The target was a DUF2283 domain-containing protein from Methanosphaera.

Target sequence: MDKYDYDIDVDAFVLRKSEYNYAYSIDITSEIIIDVDDKKNLIGIEFLDASKVLNVNPEVLVRPKKIIAEIKSRNDGINLIMKFEFDNLIREIDTPISTMFNNNEALIVTE

Starting nanobody, numbered sequentially like the target: QLQLVESGGGLVQAGGSLRLSCTASGRTRYMGWFRQGPGKEREFVALIRVNSGKTYYADSVKGRFTISRDNAKNTLYLQMNSLKSEDTAVYYCAAGNTLYFLLGEPQYWGKGTRVTVSS

In silico complex, binder last:
Amino acid sequence: MDKYDYDIDVDAFVLRKSEYNYAYSIDITSEIIIDVDDKKNLIGIEFLDASKVLNVNPEVLVRPKKIIAEIKSRNDGINLIMKFEFDNLIREIDTPISTMFNNNEALIVTE
Amino acid sequence: QLQLVESGGGLVQAGGSLRLSCTASGRTRYMGWFRQGPGKEREFVALIRVNSGKTYYADSVKGRFTISRDNAKNTLYLQMNSLKSEDTAVYYCAAGNTLYFLLGEPQYWGKGTRVTVSS
């Protein structure tokens, strides 16, 4: 049910839940943005400059094998963890965030 | 309800330049330009993140077009240089608070301004 849309001309993607009752966004980095609904649930992730940030060819982003995005609590804070599986390589993002959300279920997209 | 009003379209010779303007009645996270050429689907041209000023371009216009914004006037610009006949289109100002307008789903659209590039 989670959806992935990549636009090769812009080099950006959206990872989102099928129900997308958007209320506001939180900038995690200049390239990574979390979308939130009015109940403070994580409902999507927007990712700009994707091929450059992940150091891959843009064509690799057209059909990823698997993407997992999740929020994890640690002793010193909260982090957004993203794992990308492509045909011949794996990429990971691990970045701190300033808030927890009411729904911490992972966003998962598979081929 | 946000209103977007484009201006600056017209007839220009190939190799020439033109600047489009879009005045907005309010502020959103993203503003940008799309275009629709004769017999073609609407396509993304350029985007600016309003708060940071970071810009993004379609490959077909990189190096030739520049998006910018005047915060005081709440006005978006598209400077188009080295124009080609394939740039002929109706150009639409668009605005929204999510990146979904890159997928053709911006929350707000202008009426469009026509650009014709002659050889």

Every structure and outcome here was computed, and none was confirmed by experiment.

## Round 1: N97D/Y100L

We begin with N97D/Y100L. The binder's Asn97 lay against target Tyr22 and made a backbone hydrogen bond to it. Its Tyr100 touched target Val14, Arg16 and Tyr20, hydrogen-bonding to the arginine.

What the pair did, basically, was boost predicted binding greatly, making this the reference, our best design so far. Asp97 kept Tyr22 and Leu100 kept Arg16 and Tyr20, but both hydrogen bonds vanished, so the contacts hardly explained the gain.

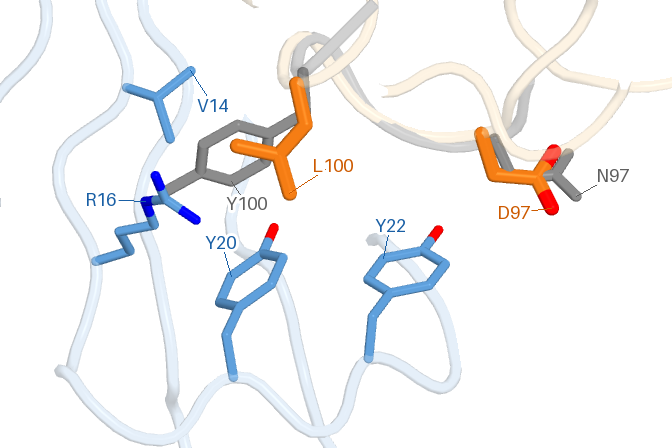
N97D/Y100L by target Val14, Arg16, Tyr20 and Tyr22, with old side chains gray, new ones orange and target residues blue. Here and below, any dashes link polar atoms that lie close in one sampled model; the description keeps to bonds found in a majority of the models.

## Round 2: Y30K/T98Y/L103K

In the reference, Tyr30 hydrogen-bonded to target Glu46, Thr98 rested on target Tyr20 and Tyr22, and Leu103 touched target Asp5.

Carrying Y30K/T98Y/L103K, the binder was predicted to be far weaker, and the reference stood. The variant could not be placed reliably, and no single mutation could be blamed.

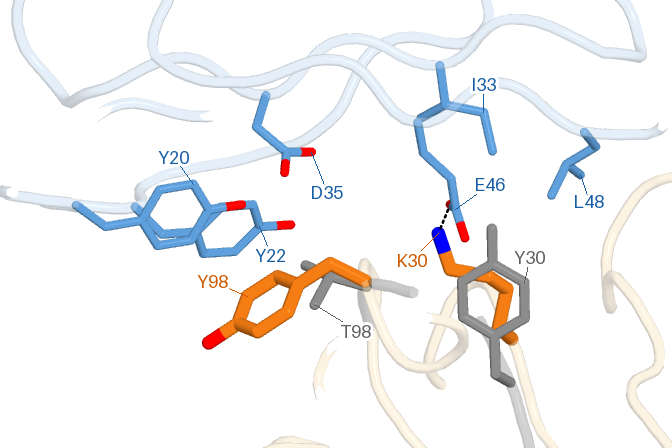
Y30K/T98Y near target Tyr20, Tyr22 and Glu46.

## Round 3: R49N/L103H

The binder's Arg49 had three target partners: Asp27 by salt bridge, the Ser30 backbone by hydrogen bond, and Leu48 by packing. Leu103 met target Asp5.

For the R49N/L103H variant, predicted affinity fell steeply, and it was dropped. His103 retained Asp5, but Asn49 only grazed Leu48. A short, neutral side chain probably could not replace arginine's reach and charge.

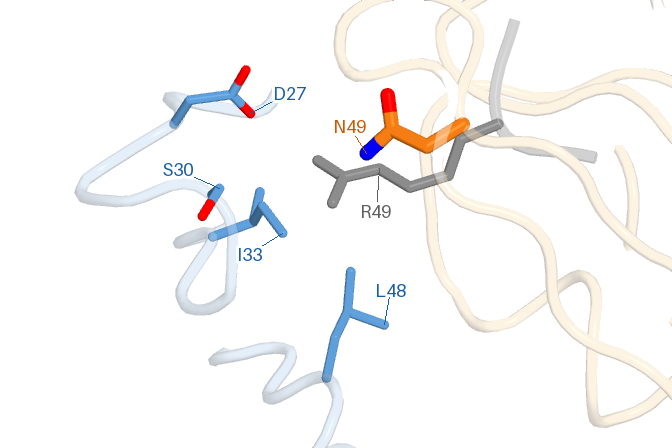
R49N beside target Asp27, Ser30 and Leu48.

## Round 4: R49T/T98F

R49T/T98F replaced that same arginine, along with the threonine on target Tyr20 and Tyr22.

The computed effect was highly unfavorable for binding, leaving the reference unchanged. No dependable arrangement emerged. Losing the charge facing target Asp27 was a plausible cause, as was extra bulk at binder position 98.

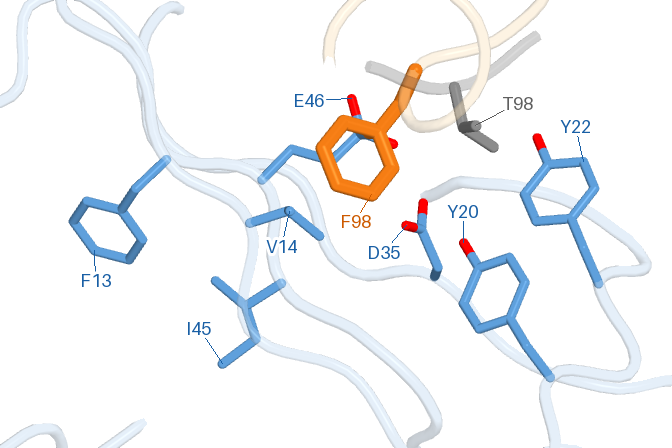
T98F among target Val14, Tyr20 and Tyr22.

## Round 5: R29K/D97Y

The binder's Arg29 touched target Ser25 and formed a salt bridge with Asp27, while its Asp97 lay on target Tyr22.

When evaluated, R29K/D97Y was predicted to bind far more weakly and was discarded. The binder shifted: Lys29 paired with target Asp35 and Glu46, Tyr97 met target Tyr20 and Tyr22, and Arg49 lost target Ser30 and Leu48. The new salt bridges apparently could not repay those losses.

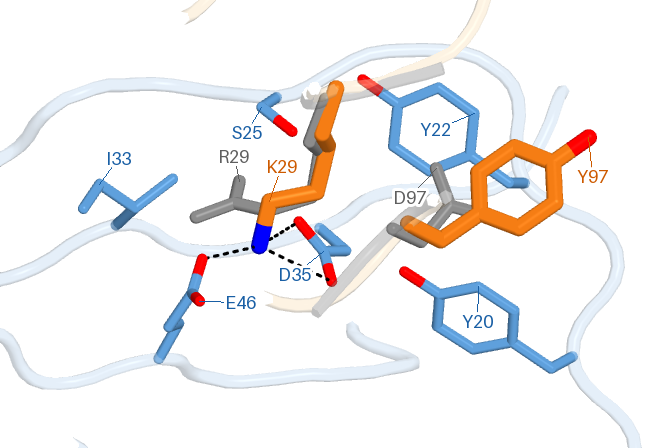
R29K/D97Y near target Tyr22, Asp35 and Glu46, with the old binder laid onto the new pose.

## Round 6: L99M

Now a single mutation, L99M. The binder's Leu99 nestled against target Glu46 and Leu48, with a backbone hydrogen bond to the glutamate.

What L99M did was sharply reduce predicted binding, so leucine stayed. The variant's placement was uncertain. Methionine is also hydrophobic, so leucine's branched shape may have been what mattered.

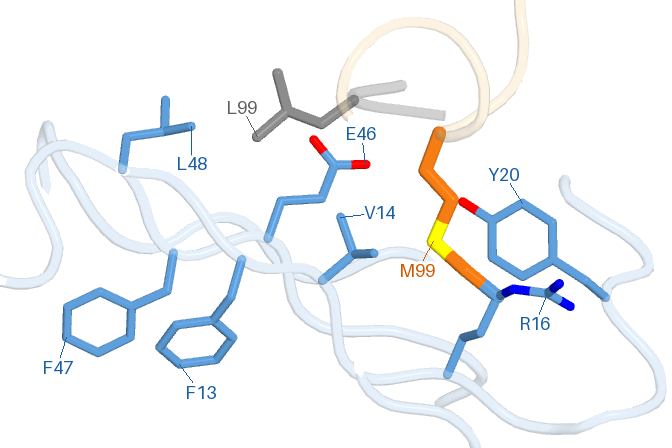
L99M beside target Val14, Glu46 and Leu48.

## Round 7: D97N/T98S/L100Y

D97N/T98S/L100Y restored two starting residues and trimmed Thr98, in a stretch that covered target Arg16, Tyr20 and Tyr22.

Carrying these, the binder was expected to be about as strong as the reference, which was retained. Asn97 regained its backbone bond to target Tyr22, Tyr100 regained target Val14, and Ser98 hydrogen-bonded to target Tyr20. Notice that this was simply the starting design plus T98S, so serine seemingly offered another route to the first round's gain.

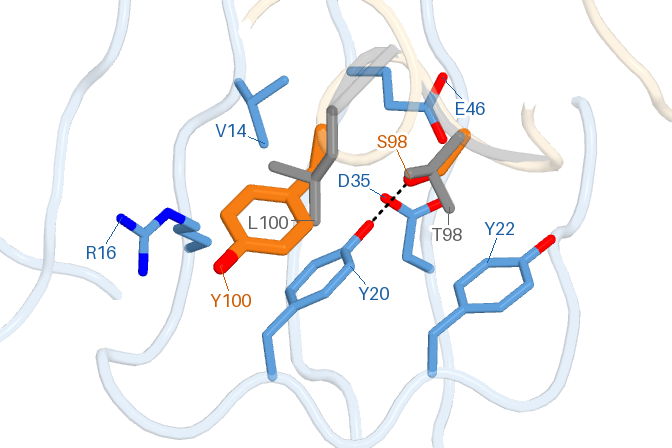
T98S/L100Y by target Val14, Arg16, Tyr20 and Tyr22.

## Round 8: Y56K/L103K

The binder's Tyr56 leaned on target Val10 and Leu48, and its Leu103 on target Asp5.

For Y56K/L103K, modelled affinity fell far below the reference, and neither lysine was kept. Lys56 formed a salt bridge with target Asp7, but Lys103 found no lasting partner, and the binder moved, pulling Arg29 off target Ser25 and Asp27. Added charge seemed a poor substitute for hydrophobic packing.

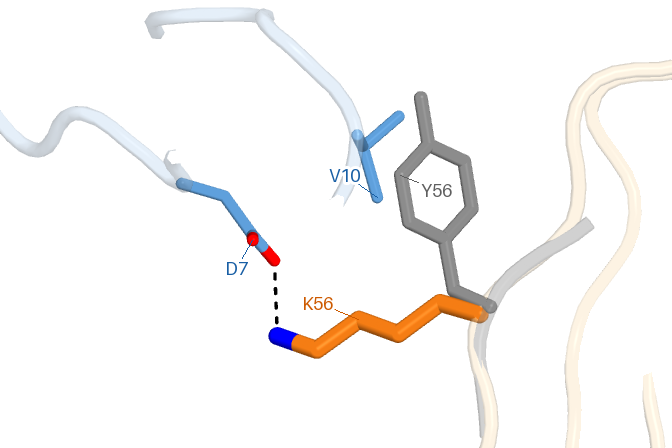
Y56K near target Asp7 and Val10, with the old binder laid onto the new pose.

## Round 9: T98W/L99I/L100Y

Together, the binder's Thr98, Leu99 and Leu100 spanned target Arg16, Tyr20, Tyr22, Glu46 and Leu48.

The predicted effect of T98W/L99I/L100Y on binding was strongly unfavorable, and the reference held. No trustworthy complex formed. Tyr100 had been tolerated before, so suspicion fell on tryptophan's bulk or isoleucine's different branching.

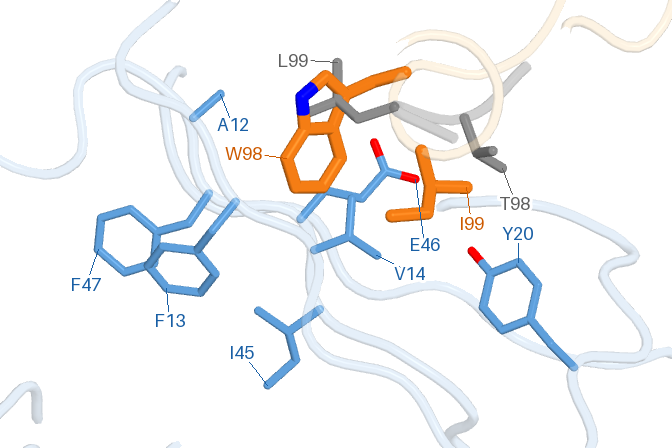
T98W/L99I by target Val14, Tyr20 and Glu46, with the variant laid onto the earlier design's pose.

## Round 10: R29I

R29I exchanged the arginine that contacted target Ser25 and Asp27.

On evaluation, this binder was predicted to hold far more weakly, so Arg29 remained. Its position on the target was unresolved, but isoleucine cannot form a salt bridge, which likely explained the loss.

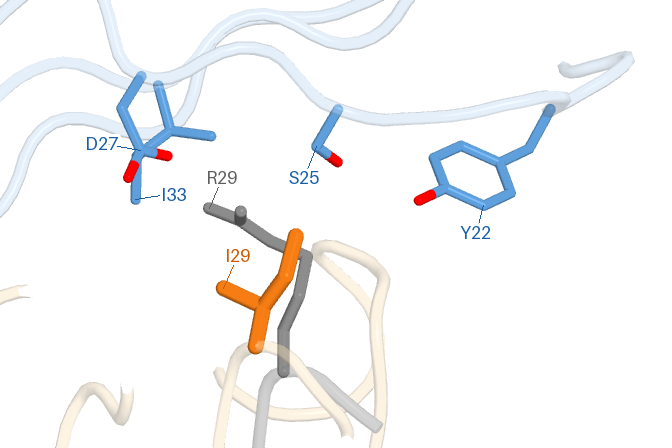
R29I beside target Ser25 and Asp27.

## Round 11: R49K

R49K changed the arginine engaging target Asp27, Ser30 and Leu48.

What it did was boost predicted binding, giving us a new reference. Lys49 preserved all those interactions, and binder Thr98 gained a hydrogen bond to target Tyr20. Unlike asparagine or threonine, lysine kept both length and positive charge, which probably suited the site. Its edge over arginine was less clear.

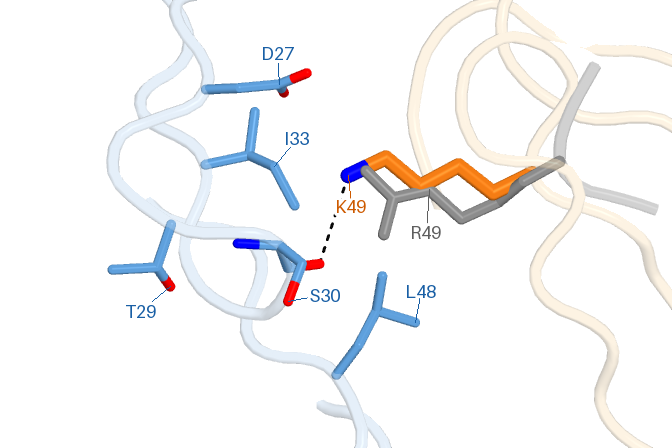
R49K beside target Asp27, Ser30 and Leu48.

## Round 12: Y30F/N51S/G96A

The binder's Tyr30 hydrogen-bonded to target Glu46, whereas its Asn51 and Gly96 had no consistent target partners.

Carrying Y30F/N51S/G96A, the binder was modelled as far weaker and was set aside. Phe30 merely brushed target Ile33, Glu46 and Leu48, Ser51 skimmed target Asp27, and Ala96 stayed unengaged. The missing tyrosine hydroxyl was a likely contributor, though it was not tested alone.

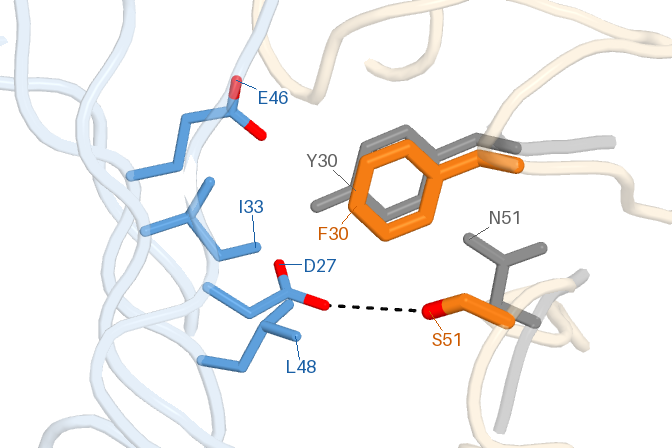
Y30F/N51S near target Asp27, Ile33, Glu46 and Leu48.

## Round 13: Y30W/K54N/Y56M

Here Tyr30 changed again, together with Lys54, which formed salt bridges with target Glu31 and Asp49, and Tyr56, which covered target Val10 and Leu48.

For Y30W/K54N/Y56M, predicted affinity dropped heavily, and the reference stayed. Met56 kept both partners, but Trp30 met target Leu48 without bonding to Glu46, and Asn54 scarcely reached target Ser30. The lost polar interactions were the likelier cost.

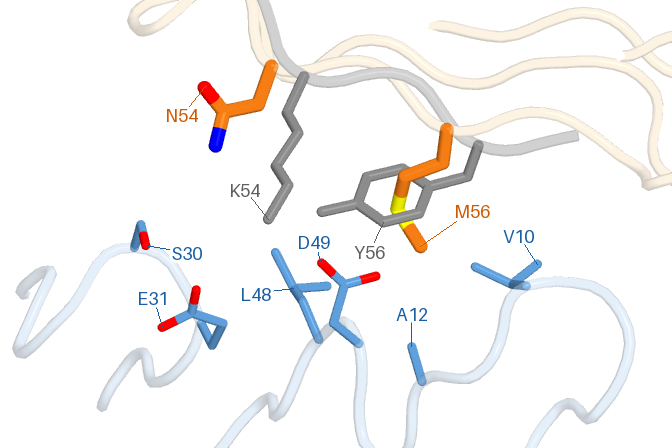
K54N/Y56M near target Val10, Glu31, Leu48 and Asp49.

## Round 14: Y56F/D97H/L103N

In this reference, Tyr56 touched target Val10 and Leu48, Asp97 touched target Tyr22, and Leu103 touched target Asp7 and Val10.

The computed effect of Y56F/D97H/L103N was very unfavorable for binding, and nothing was carried forward. Without a reliable structure, the contacts could not tell us why.

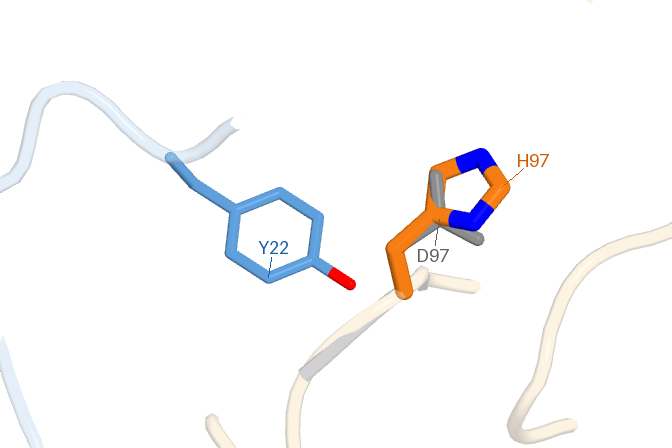
D97H beside target Tyr22, with the variant laid onto the earlier design's pose.

## Round 15: N51S/S52D/Q107D

None of the binder's Asn51, Ser52 and Gln107 held a stable contact with the target.

Once evaluated, N51S/S52D/Q107D was predicted to bind more strongly and became the reference. Ser51 grazed target Asp27, Asp52 grazed target Ser30, and Asp107 remained unengaged. Elsewhere, binder Lys62 gained a hydrogen bond to the backbone of target Asp9, while Lys54 lost its salt bridge to target Asp49. A subtle resettling may have helped, but no mutation could claim the credit.

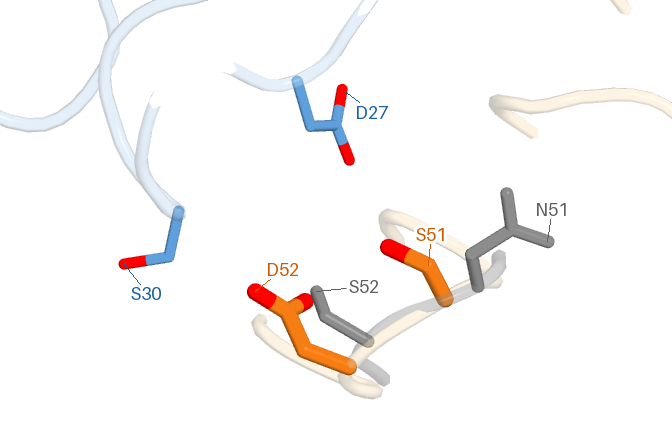
N51S/S52D beside target Asp27 and Ser30.

## Round 16: G96A

G96A added a methyl group to a binder glycine with no regular target partner.

What that did was reduce predicted binding, so glycine stayed. Ala96 found no partner either, and binder Tyr56 lost target Val10. Perhaps the loop needed glycine's flexibility or small size.

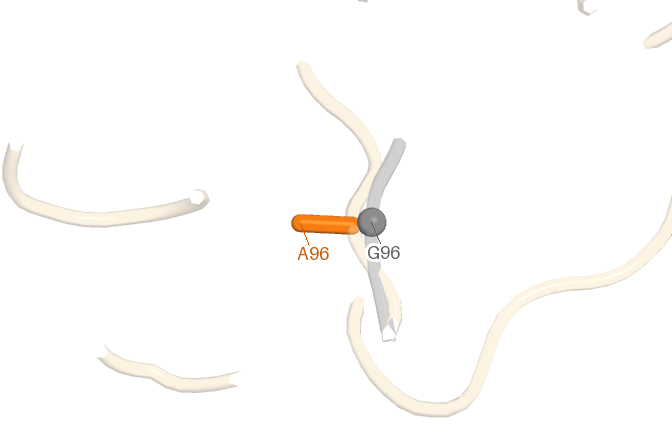
G96A, with no target residue close enough to be drawn.

## Round 17: F101S

The binder's Phe101 likewise had no persistent contact with the target.

Carrying F101S, the binder was predicted to be weaker, and the reference stood. Ser101 was equally unengaged, while binder Tyr56 lost target Val10 and binder Lys62 approached the like-charged target Lys52. The ring may have supported its own loop, though the contacts did not establish that.

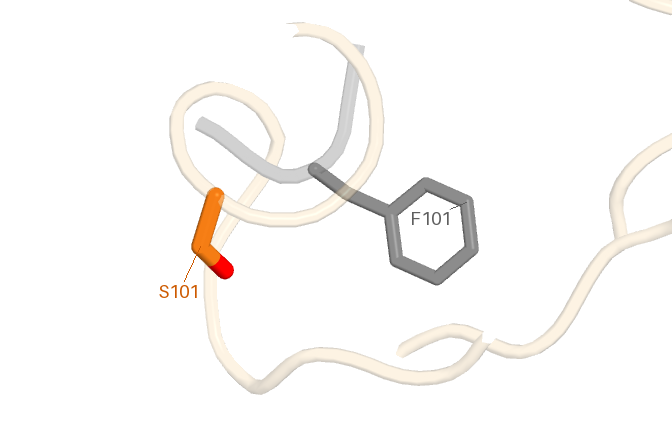
F101S, with no target residue near enough to be shown.

## What the predictions favored

The best design overall carried R49K/N51S/S52D/N97D/Y100L/Q107D. Its interface was confidently modelled, and it was predicted to bind far better than the start.

Final sequence: QLQLVESGGGLVQAGGSLRLSCTASGRTRYMGWFRQGPGKEREFVALIKVSDGKTYYADSVKGRFTISRDNAKNTLYLQMNSLKSEDTAVYYCAAGDTLLFLLGEPDYWGKGTRVTVSS

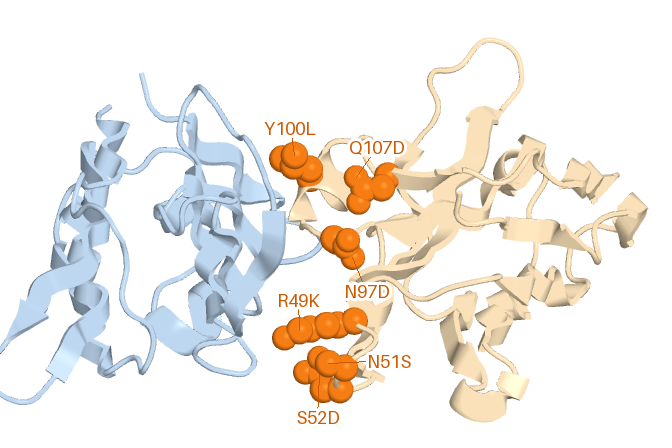
The final complex, with the target pale blue, the binder pale orange and side chains that differ from the start as orange spheres.

So what did this target want? The predictions favored long, positive binder side chains facing its acidic residues: Arg29 and Lys49 at target Asp27, and Lys54 at target Glu31. They also favored Tyr30 as a hydrogen-bond partner for target Glu46.

For packing, they favored Leu99 and Tyr56 around target Leu48, and Phe44 and Leu102 on target Val10. Against target Tyr20 and Tyr22, they preferred a small hydroxyl-bearing residue at binder position 98: threonine with Asp97 and Leu100, or serine with Asn97 and Tyr100.

They argued against neutral residues at binder positions 29 and 49, reshaping Leu99, and replacing Gly96 or Phe101. Bulk at 98 and lysines at 56 and 103 also looked risky, though these appeared only in combinations. Above all, the predictions favored preserving the salt bridges to target Asp27 over gaining new ones that moved the binder.